# Side-chain replacements in an antibody against a CHY-type domain

The target was a CHY-type domain-containing protein from Lactobacillales, or possibly one domain of it: MPNDEKINGLLVDDESRCQHYHTELDIVALKCFQCQKYYACYQCHDSLEDHKFRAYPCQLKEDKVLICGVCRHEMTIEEYQEAVACPNCHSSFNPACSKHYDIYFAK

The starting antibody Fv, with each chain numbered sequentially: VH: EVQLVQSGAEVKKPGESLKISCKGSGYLFTYIELGWVRQMPGKGLEWMGIIFPYTLVSRYSPSFQGQVTISADKSITTAYLQWSSLKASDTAMYYCARMSRLPNRLYWGQGTLVTVSS VL: DIVMTQTPLSSPVTLGQPASISCRSSQSLEDDEGDISLSWLQQRPGQPPRLLIYDASDRLSGVPDRFSGSGAGTDFTLKISRVEAEDVGVYYCMQTLQDIYTFGGGTKVEIK

Predicted complex (target, then binder):
Amino acid sequence: MPNDEKINGLLVDDESRCQHYHTELDIVALKCFQCQKYYACYQCHDSLEDHKFRAYPCQLKEDKVLICGVCRHEMTIEEYQEAVACPNCHSSFNPACSKHYDIYFAK
Amino acid sequence: EVQLVQSGAEVKKPGESLKISCKGSGYLFTYIELGWVRQMPGKGLEWMGIIFPYTLVSRYSPSFQGQVTISADKSITTAYLQWSSLKASDTAMYYCARMSRLPNRLYWGQGTLVTVSS
Amino acid sequence: DIVMTQTPLSSPVTLGQPASISCRSSQSLEDDEGDISLSWLQQRPGQPPRLLIYDASDRLSGVPDRFSGSGAGTDFTLKISRVEAEDVGVYYCMQTLQDIYTFGGGTKVEIK
């Protein structure tokens, strides 16, 4: 059965591209630690919610924190951080997303 | 530390089969794609293809499609490059490699020299 | 496939003098955020390649500051400000925009 986990945001397609980030490679959504929902980016979250995006603790190693917008495969932080593509559907991730890791993940 | 350790040099004759290996350690092998690169004597680098160990799906550059098989065994964190029937033109250095986004690095194996001569 | 065209094929240089290597891609390697999927590799004689520069201009830790990368879109340059004996080898540009990477043809830097 397909995984139909909801990706929230100001979306422009079904693959997690949003008004802020919509290149071919912008296919990953991330979980806010406070609300436990997936958002296409932190700006989408902050525009839709009454709080700032809460970084997810890296110490919670078993928690699924990332979702591939193409295939809905969920990942832990560790599974995602070094990956250049989705391990399940092989769609490429945006390499520049590492520049925002401090927003999304708490050490 | 991330390490990619390849099997030793091979001397073969045309028509023989061969399977060379690349053992990865120090990272989550199953979740990170791994590629193979050919370097013919005196020539540049050619990316041959990659494997996604989670699915065991391989993708090949067009000039290598149907020419080699890339596979992996997740239980021993090892990727393979395999020929069913070697040609003299397969004589080359073969590297396995993986890109890491954090840190931004490209990790290489030490290379496996394959010599195919009649 | 993205074609990477690299010039010159050979760059003989006097010790202490600069070297400049050009790389052109068949399509833009730049995304909407200005990030560039272009790397430079060095292969010393008898060794595997190693990464020097990523994102067109970012040096890896431990790479001397005499190496610099620049460029955007489809045109990129690697410069060595003062070539040293240890810099002898072949340099490759590499695109990492797609999941099957492609390399430039290589530029041999040698001391004349």

All structures and binding effects described here came from computation, not from experiment.

1. Heavy-chain I32M was predicted to weaken binding. Isoleucine in CDR-H1 had rested against target E82 and A83, whereas the methionine variant could not be placed reliably on the target. Its contacts were therefore unknown, and the starting design was kept.

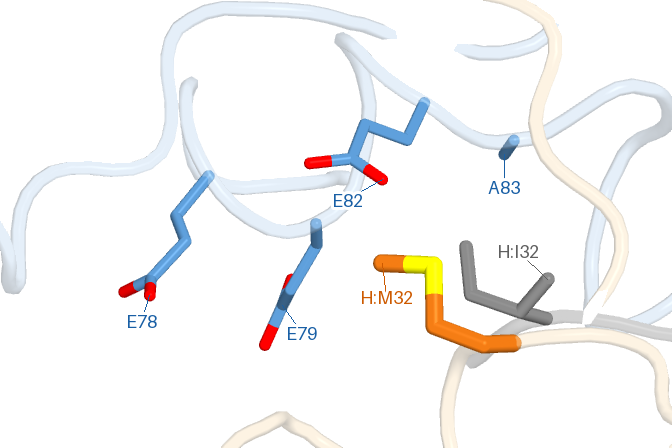
Heavy-chain I32M, with the old side chain in gray, the new one in orange and target E78, E79, E82 and A83 in blue. Here and below, any dashes link polar atoms that lie close in one sampled model; the discussion ignores those that don't recur across predictions.

2. Heavy-chain M99S was expected to give a much weaker binder. This CDR-H3 methionine had only grazed target E82 and V84, yet serine left no dependable model of the complex. The larger side chain may have supported the shape of the loop.

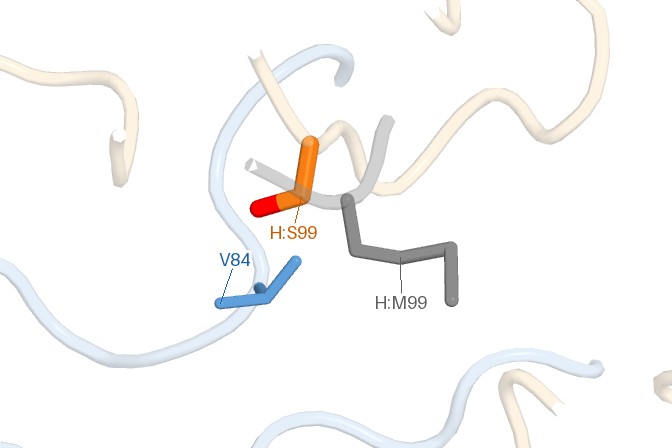
Heavy-chain M99S beside target V84.

3. Light-chain D99L was predicted to strengthen binding and was carried forward. Aspartate in CDR-L3 had scarcely reached target H90 and S92, while leucine settled against target V84. Covering a nonpolar valine with another nonpolar side chain probably outweighed losses elsewhere, including the hydrogen bond from heavy-chain Y31 to target E79.

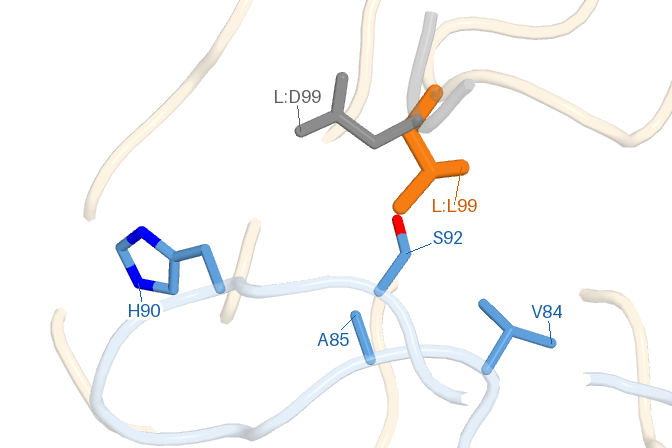
Light-chain D99L with target V84, A85, H90 and S92.

4. Heavy-chain I32M/light-chain D35Y gave a better predicted binder, which became the best design so far. Methionine kept isoleucine's contacts with target E82 and A83. In CDR-L1, tyrosine gave up aspartate's salt bridge to target K99 but lay against P95 as well as A96, a surface suited to an aromatic ring. The hydrogen bond from heavy-chain Y31 also returned. Round 1 hinted that tyrosine was the useful change, but that test preceded light-chain D99L, so the credit remained uncertain.

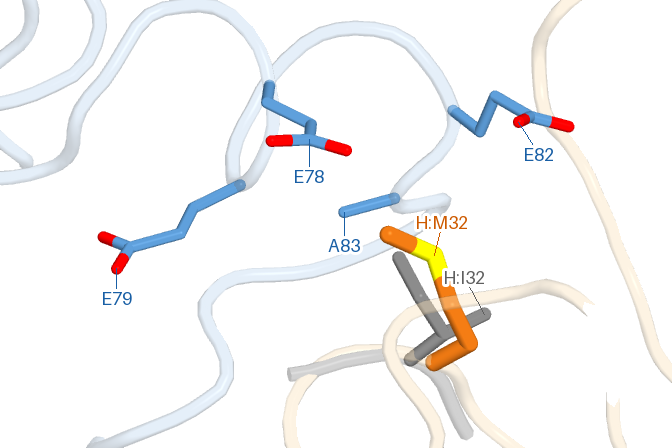
Heavy-chain I32M near target E78, E79, E82 and A83.

5. Light-chain D31E/Y101W was predicted to be damaging. Glutamate reached target P95, where aspartate had only brushed N94 and A96, and tryptophan stayed as marginal to target V84 as tyrosine had been. Heavy-chain R105 even gained a salt bridge to target E82, so the contacts did not explain the decline.

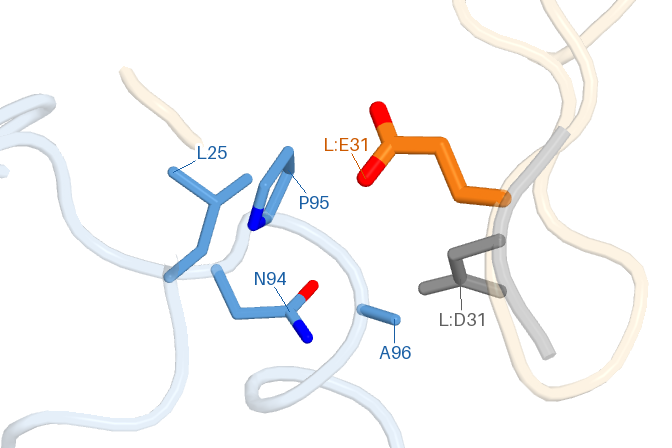
Light-chain D31E with target L25, N94, P95 and A96.

6. Heavy-chain F52N made a far poorer predicted binder. The CDR-H2 phenylalanine had leaned on target H90, and with asparagine no convincing bound arrangement emerged. A small polar amide probably could not replace the broad ring next to the histidine.

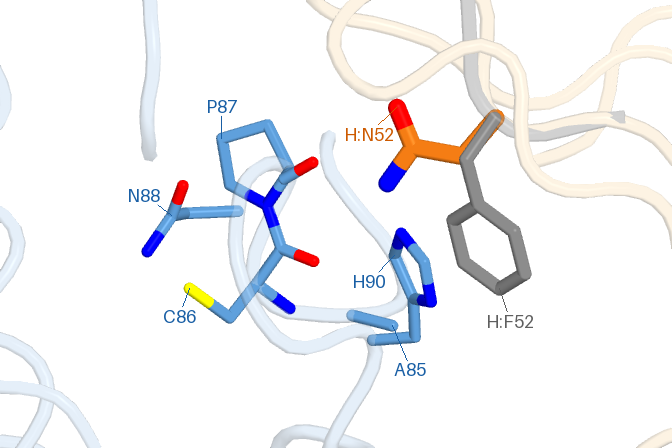
Heavy-chain F52N, laid onto the earlier design's pose, with target A85, P87, N88 and H90.

7. Heavy-chain M32Y was expected to bind more weakly than the best design so far. Tyrosine preserved the contacts with target E82 and A83 and added a hydrogen bond to the backbone of E78. That bond may not have repaid the cost of fitting a bulky, rigid ring here.

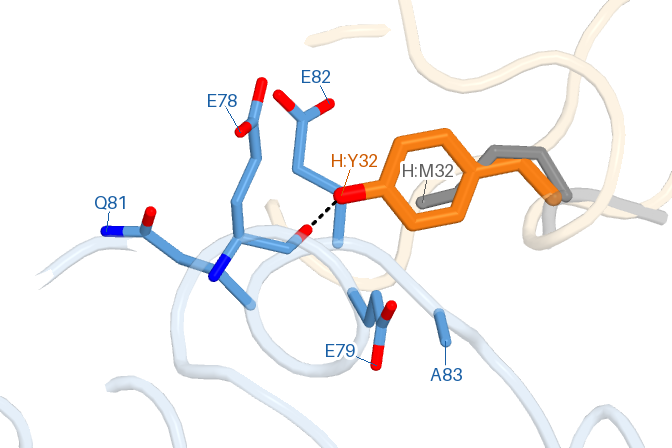
Heavy-chain M32Y among target E78, E79, Q81, E82 and A83.

8. Heavy-chain Y31K was predicted to weaken binding greatly. Tyrosine had hydrogen-bonded to target E79 and lain against both E79 and P87. Lysine formed a salt bridge with E79 but lost P87, while nearby heavy-chain L28 and M32 lost touch with target E79 and A83, respectively. A complementary charge was apparently a poor trade for the ring's packing.

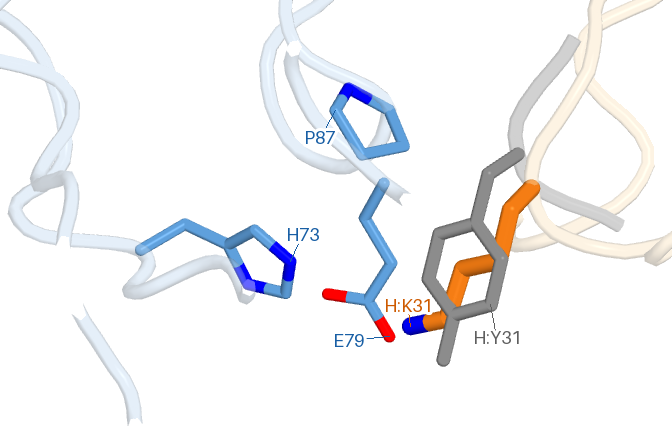
Heavy-chain Y31K with target H73, E79 and P87.

9. Heavy-chain F52S/Y54F was predicted to be severely damaging. The original rings had covered target H90 (from position 52) and H73, P87 and N88 (from position 54), and the variant's placement was too uncertain to interpret. Losing the ring at 52 was a plausible cause, given round 6, but the effect of removing the hydroxyl at 54 could not be separated from it.

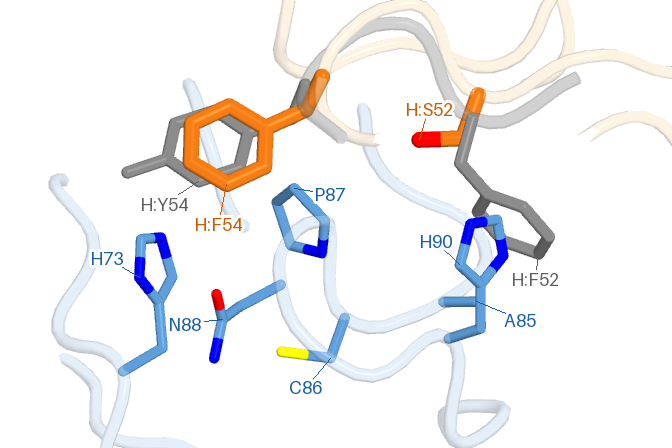
Heavy-chain F52S/Y54F near target H73, P87, N88 and H90.

10. Heavy-chain Y31F was predicted to be tolerated, with no clear gain, so tyrosine stayed. Phenylalanine lost the hydrogen bond to target E79 but still lay against E79 and P87. Together with round 8, this suggested that the ring mattered more than its hydroxyl.

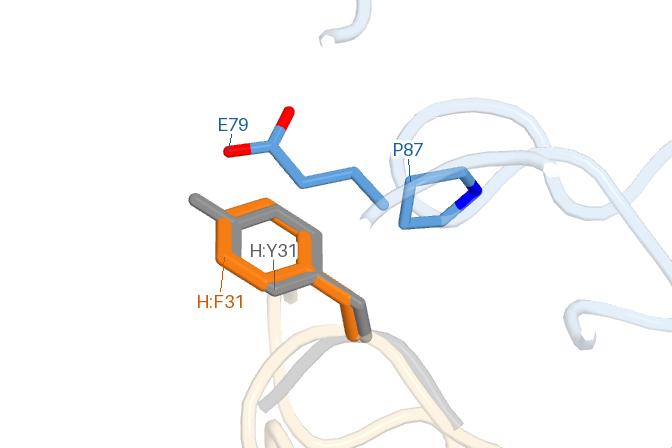
Heavy-chain Y31F beside target E79 and P87.

11. Heavy-chain R59N/light-chain S37N was expected to be a much weaker binder. Arginine had donated a hydrogen bond to the backbone of target H90, whereas the shorter asparagine made no lasting contact. Light-chain position 37 only skimmed target P95 with either side chain. The lost reach of arginine was one possible explanation, although neither replacement was tried alone.

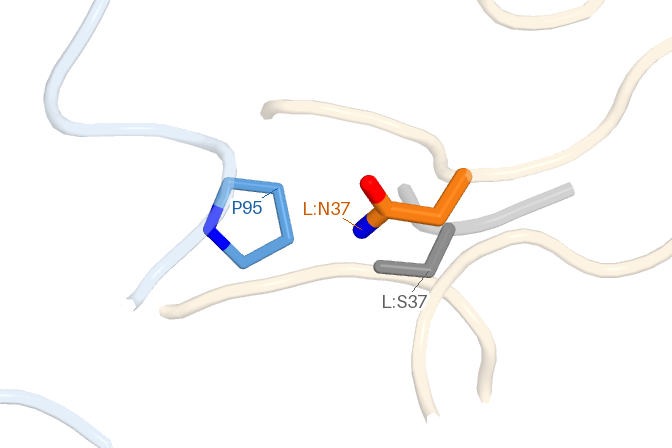
Light-chain S37N next to target P95.

12. Heavy-chain E33M left predicted binding about the same and was not adopted. Methionine kept glutamate's contact with target V84 but lost its hydrogen bond to the backbone of A85. Either that bond contributed little, or other shifts compensated, such as a new salt bridge between heavy-chain R105 and target E82.

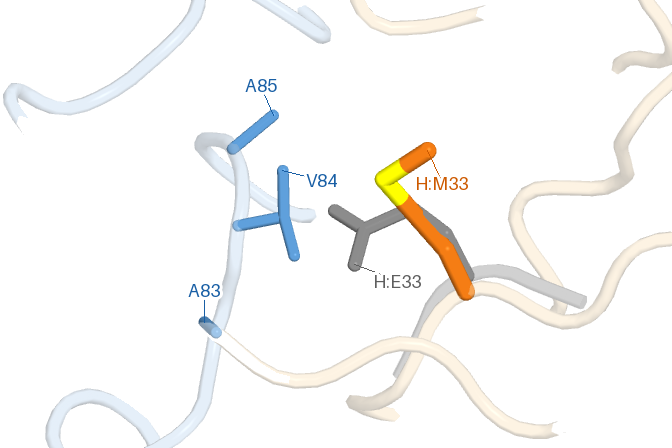
Heavy-chain E33M with target A83, V84 and A85.

13. Heavy-chain T55V was predicted to weaken binding sharply. Threonine had touched target N88 and H90 and hydrogen-bonded to the histidine, while valine retained only N88. Because valine has nearly the same shape, with a methyl in place of the hydroxyl, the comparison pointed to that hydrogen bond as important.

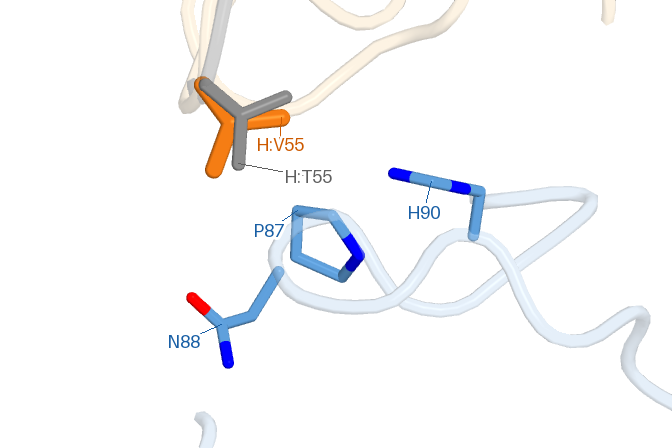
Heavy-chain T55V near target P87, N88 and H90.

14. Heavy-chain E33W produced a far poorer predicted binder. Glutamate had fitted against target V84 and the backbone of A85, but tryptophan yielded no trustworthy complex. Since methionine had been tolerated, excess bulk was a likelier cause than loss of charge.

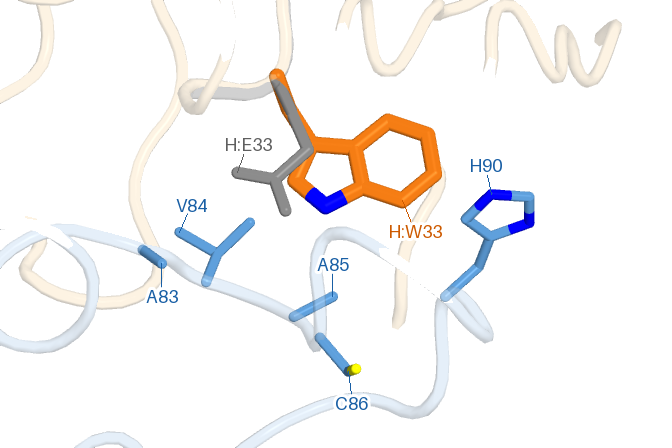
Heavy-chain E33W among target A83, V84, A85, C86 and H90.

15. Heavy-chain R98H was predicted to weaken binding. Arginine's salt bridge from CDR-H3 to target E82 became a hydrogen bond. Histidine is shorter and mostly uncharged at neutral pH, which probably made it a less effective partner for the carboxylate.

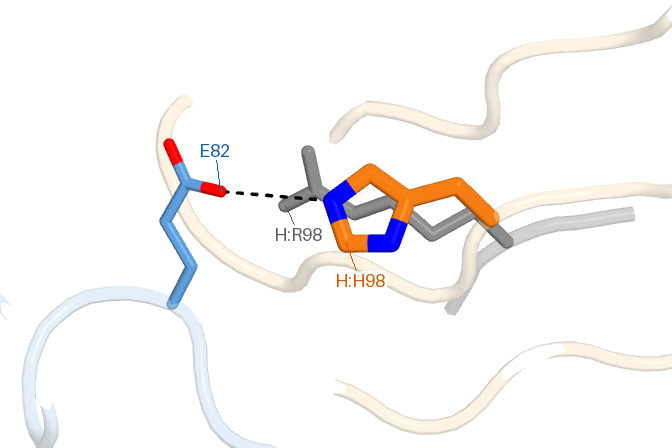
Heavy-chain R98H beside target E82.

16. Heavy-chain E33T was predicted to be highly advantageous and was kept. Threonine only grazed target V84 and lacked glutamate's hydrogen bond to the backbone of A85, so its direct contacts did not explain the gain. With methionine neutral and tryptophan very damaging, one reasonable inference was that space was tight here and a compact side chain let the surrounding loops sit better.

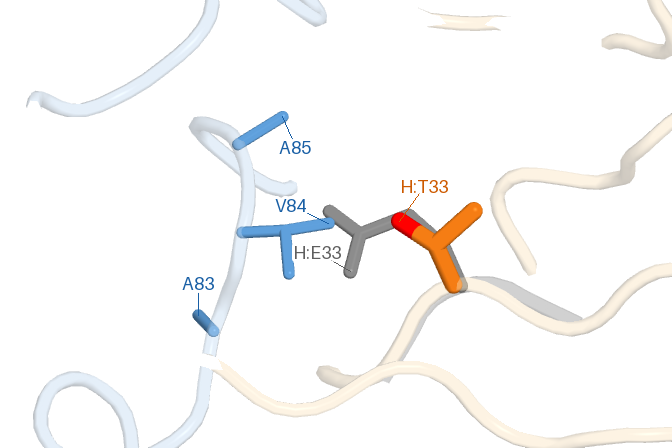
Heavy-chain E33T with target A83, V84 and A85.

The best design overall came from round 16. It carried heavy-chain I32M/E33T and light-chain D35Y/D99L, had a confidently modelled interface, and was expected to be a much stronger binder than the starting antibody.

Its sequence: VH: EVQLVQSGAEVKKPGESLKISCKGSGYLFTYMTLGWVRQMPGKGLEWMGIIFPYTLVSRYSPSFQGQVTISADKSITTAYLQWSSLKASDTAMYYCARMSRLPNRLYWGQGTLVTVSS VL: DIVMTQTPLSSPVTLGQPASISCRSSQSLEDDEGYISLSWLQQRPGQPPRLLIYDASDRLSGVPDRFSGSGAGTDFTLKISRVEAEDVGVYYCMQTLQLIYTFGGGTKVEIK

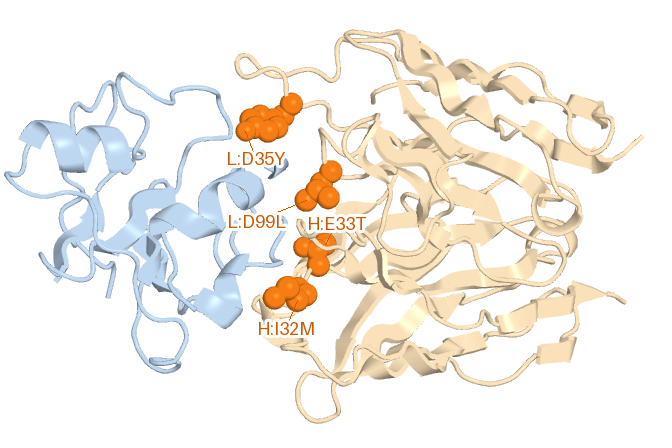
The whole final complex, with the target in pale blue, the antibody in pale orange and the side chains that differ from the start as orange spheres.

In the final model, CDR-H3 anchored the interface. Heavy-chain R101, which was never varied, hydrogen-bonded to the target backbone at Y80, E82, A83 and N94 and lay against V84, F93 and P95. Beside it, the predictions favored arginine at heavy-chain 98 to pair with target E82. Around target V84 they favored nonpolar side chains, namely methionine at heavy-chain 99 and leucine at light-chain 99, along with a compact threonine at heavy-chain 33.

Elsewhere on the heavy chain, the predictions favored an aromatic ring at 31 against target E79 and P87, and an aliphatic side chain at 32 against target E82 and A83. Target H90 was best served by the ring of heavy-chain F52 and the hydroxyl of heavy-chain T55. Support was less direct for keeping heavy-chain R59 and for light-chain Y35, which ended up against target A96 and K99, because both positions were changed only in paired replacements.

The changes to avoid, according to the predictions, all followed simple patterns on the heavy chain: exchanging the rings at 31 or 52 for polar or charged side chains, putting large rings at 32 or 33, removing the hydroxyl at 55 or the charge at 98, and shrinking 99 to serine. Light-chain D31E/Y101W was also disfavored, for unclear reasons. A new salt bridge or hydrogen bond was not enough on its own to improve predicted binding, and the fit of the side chain often seemed to matter more.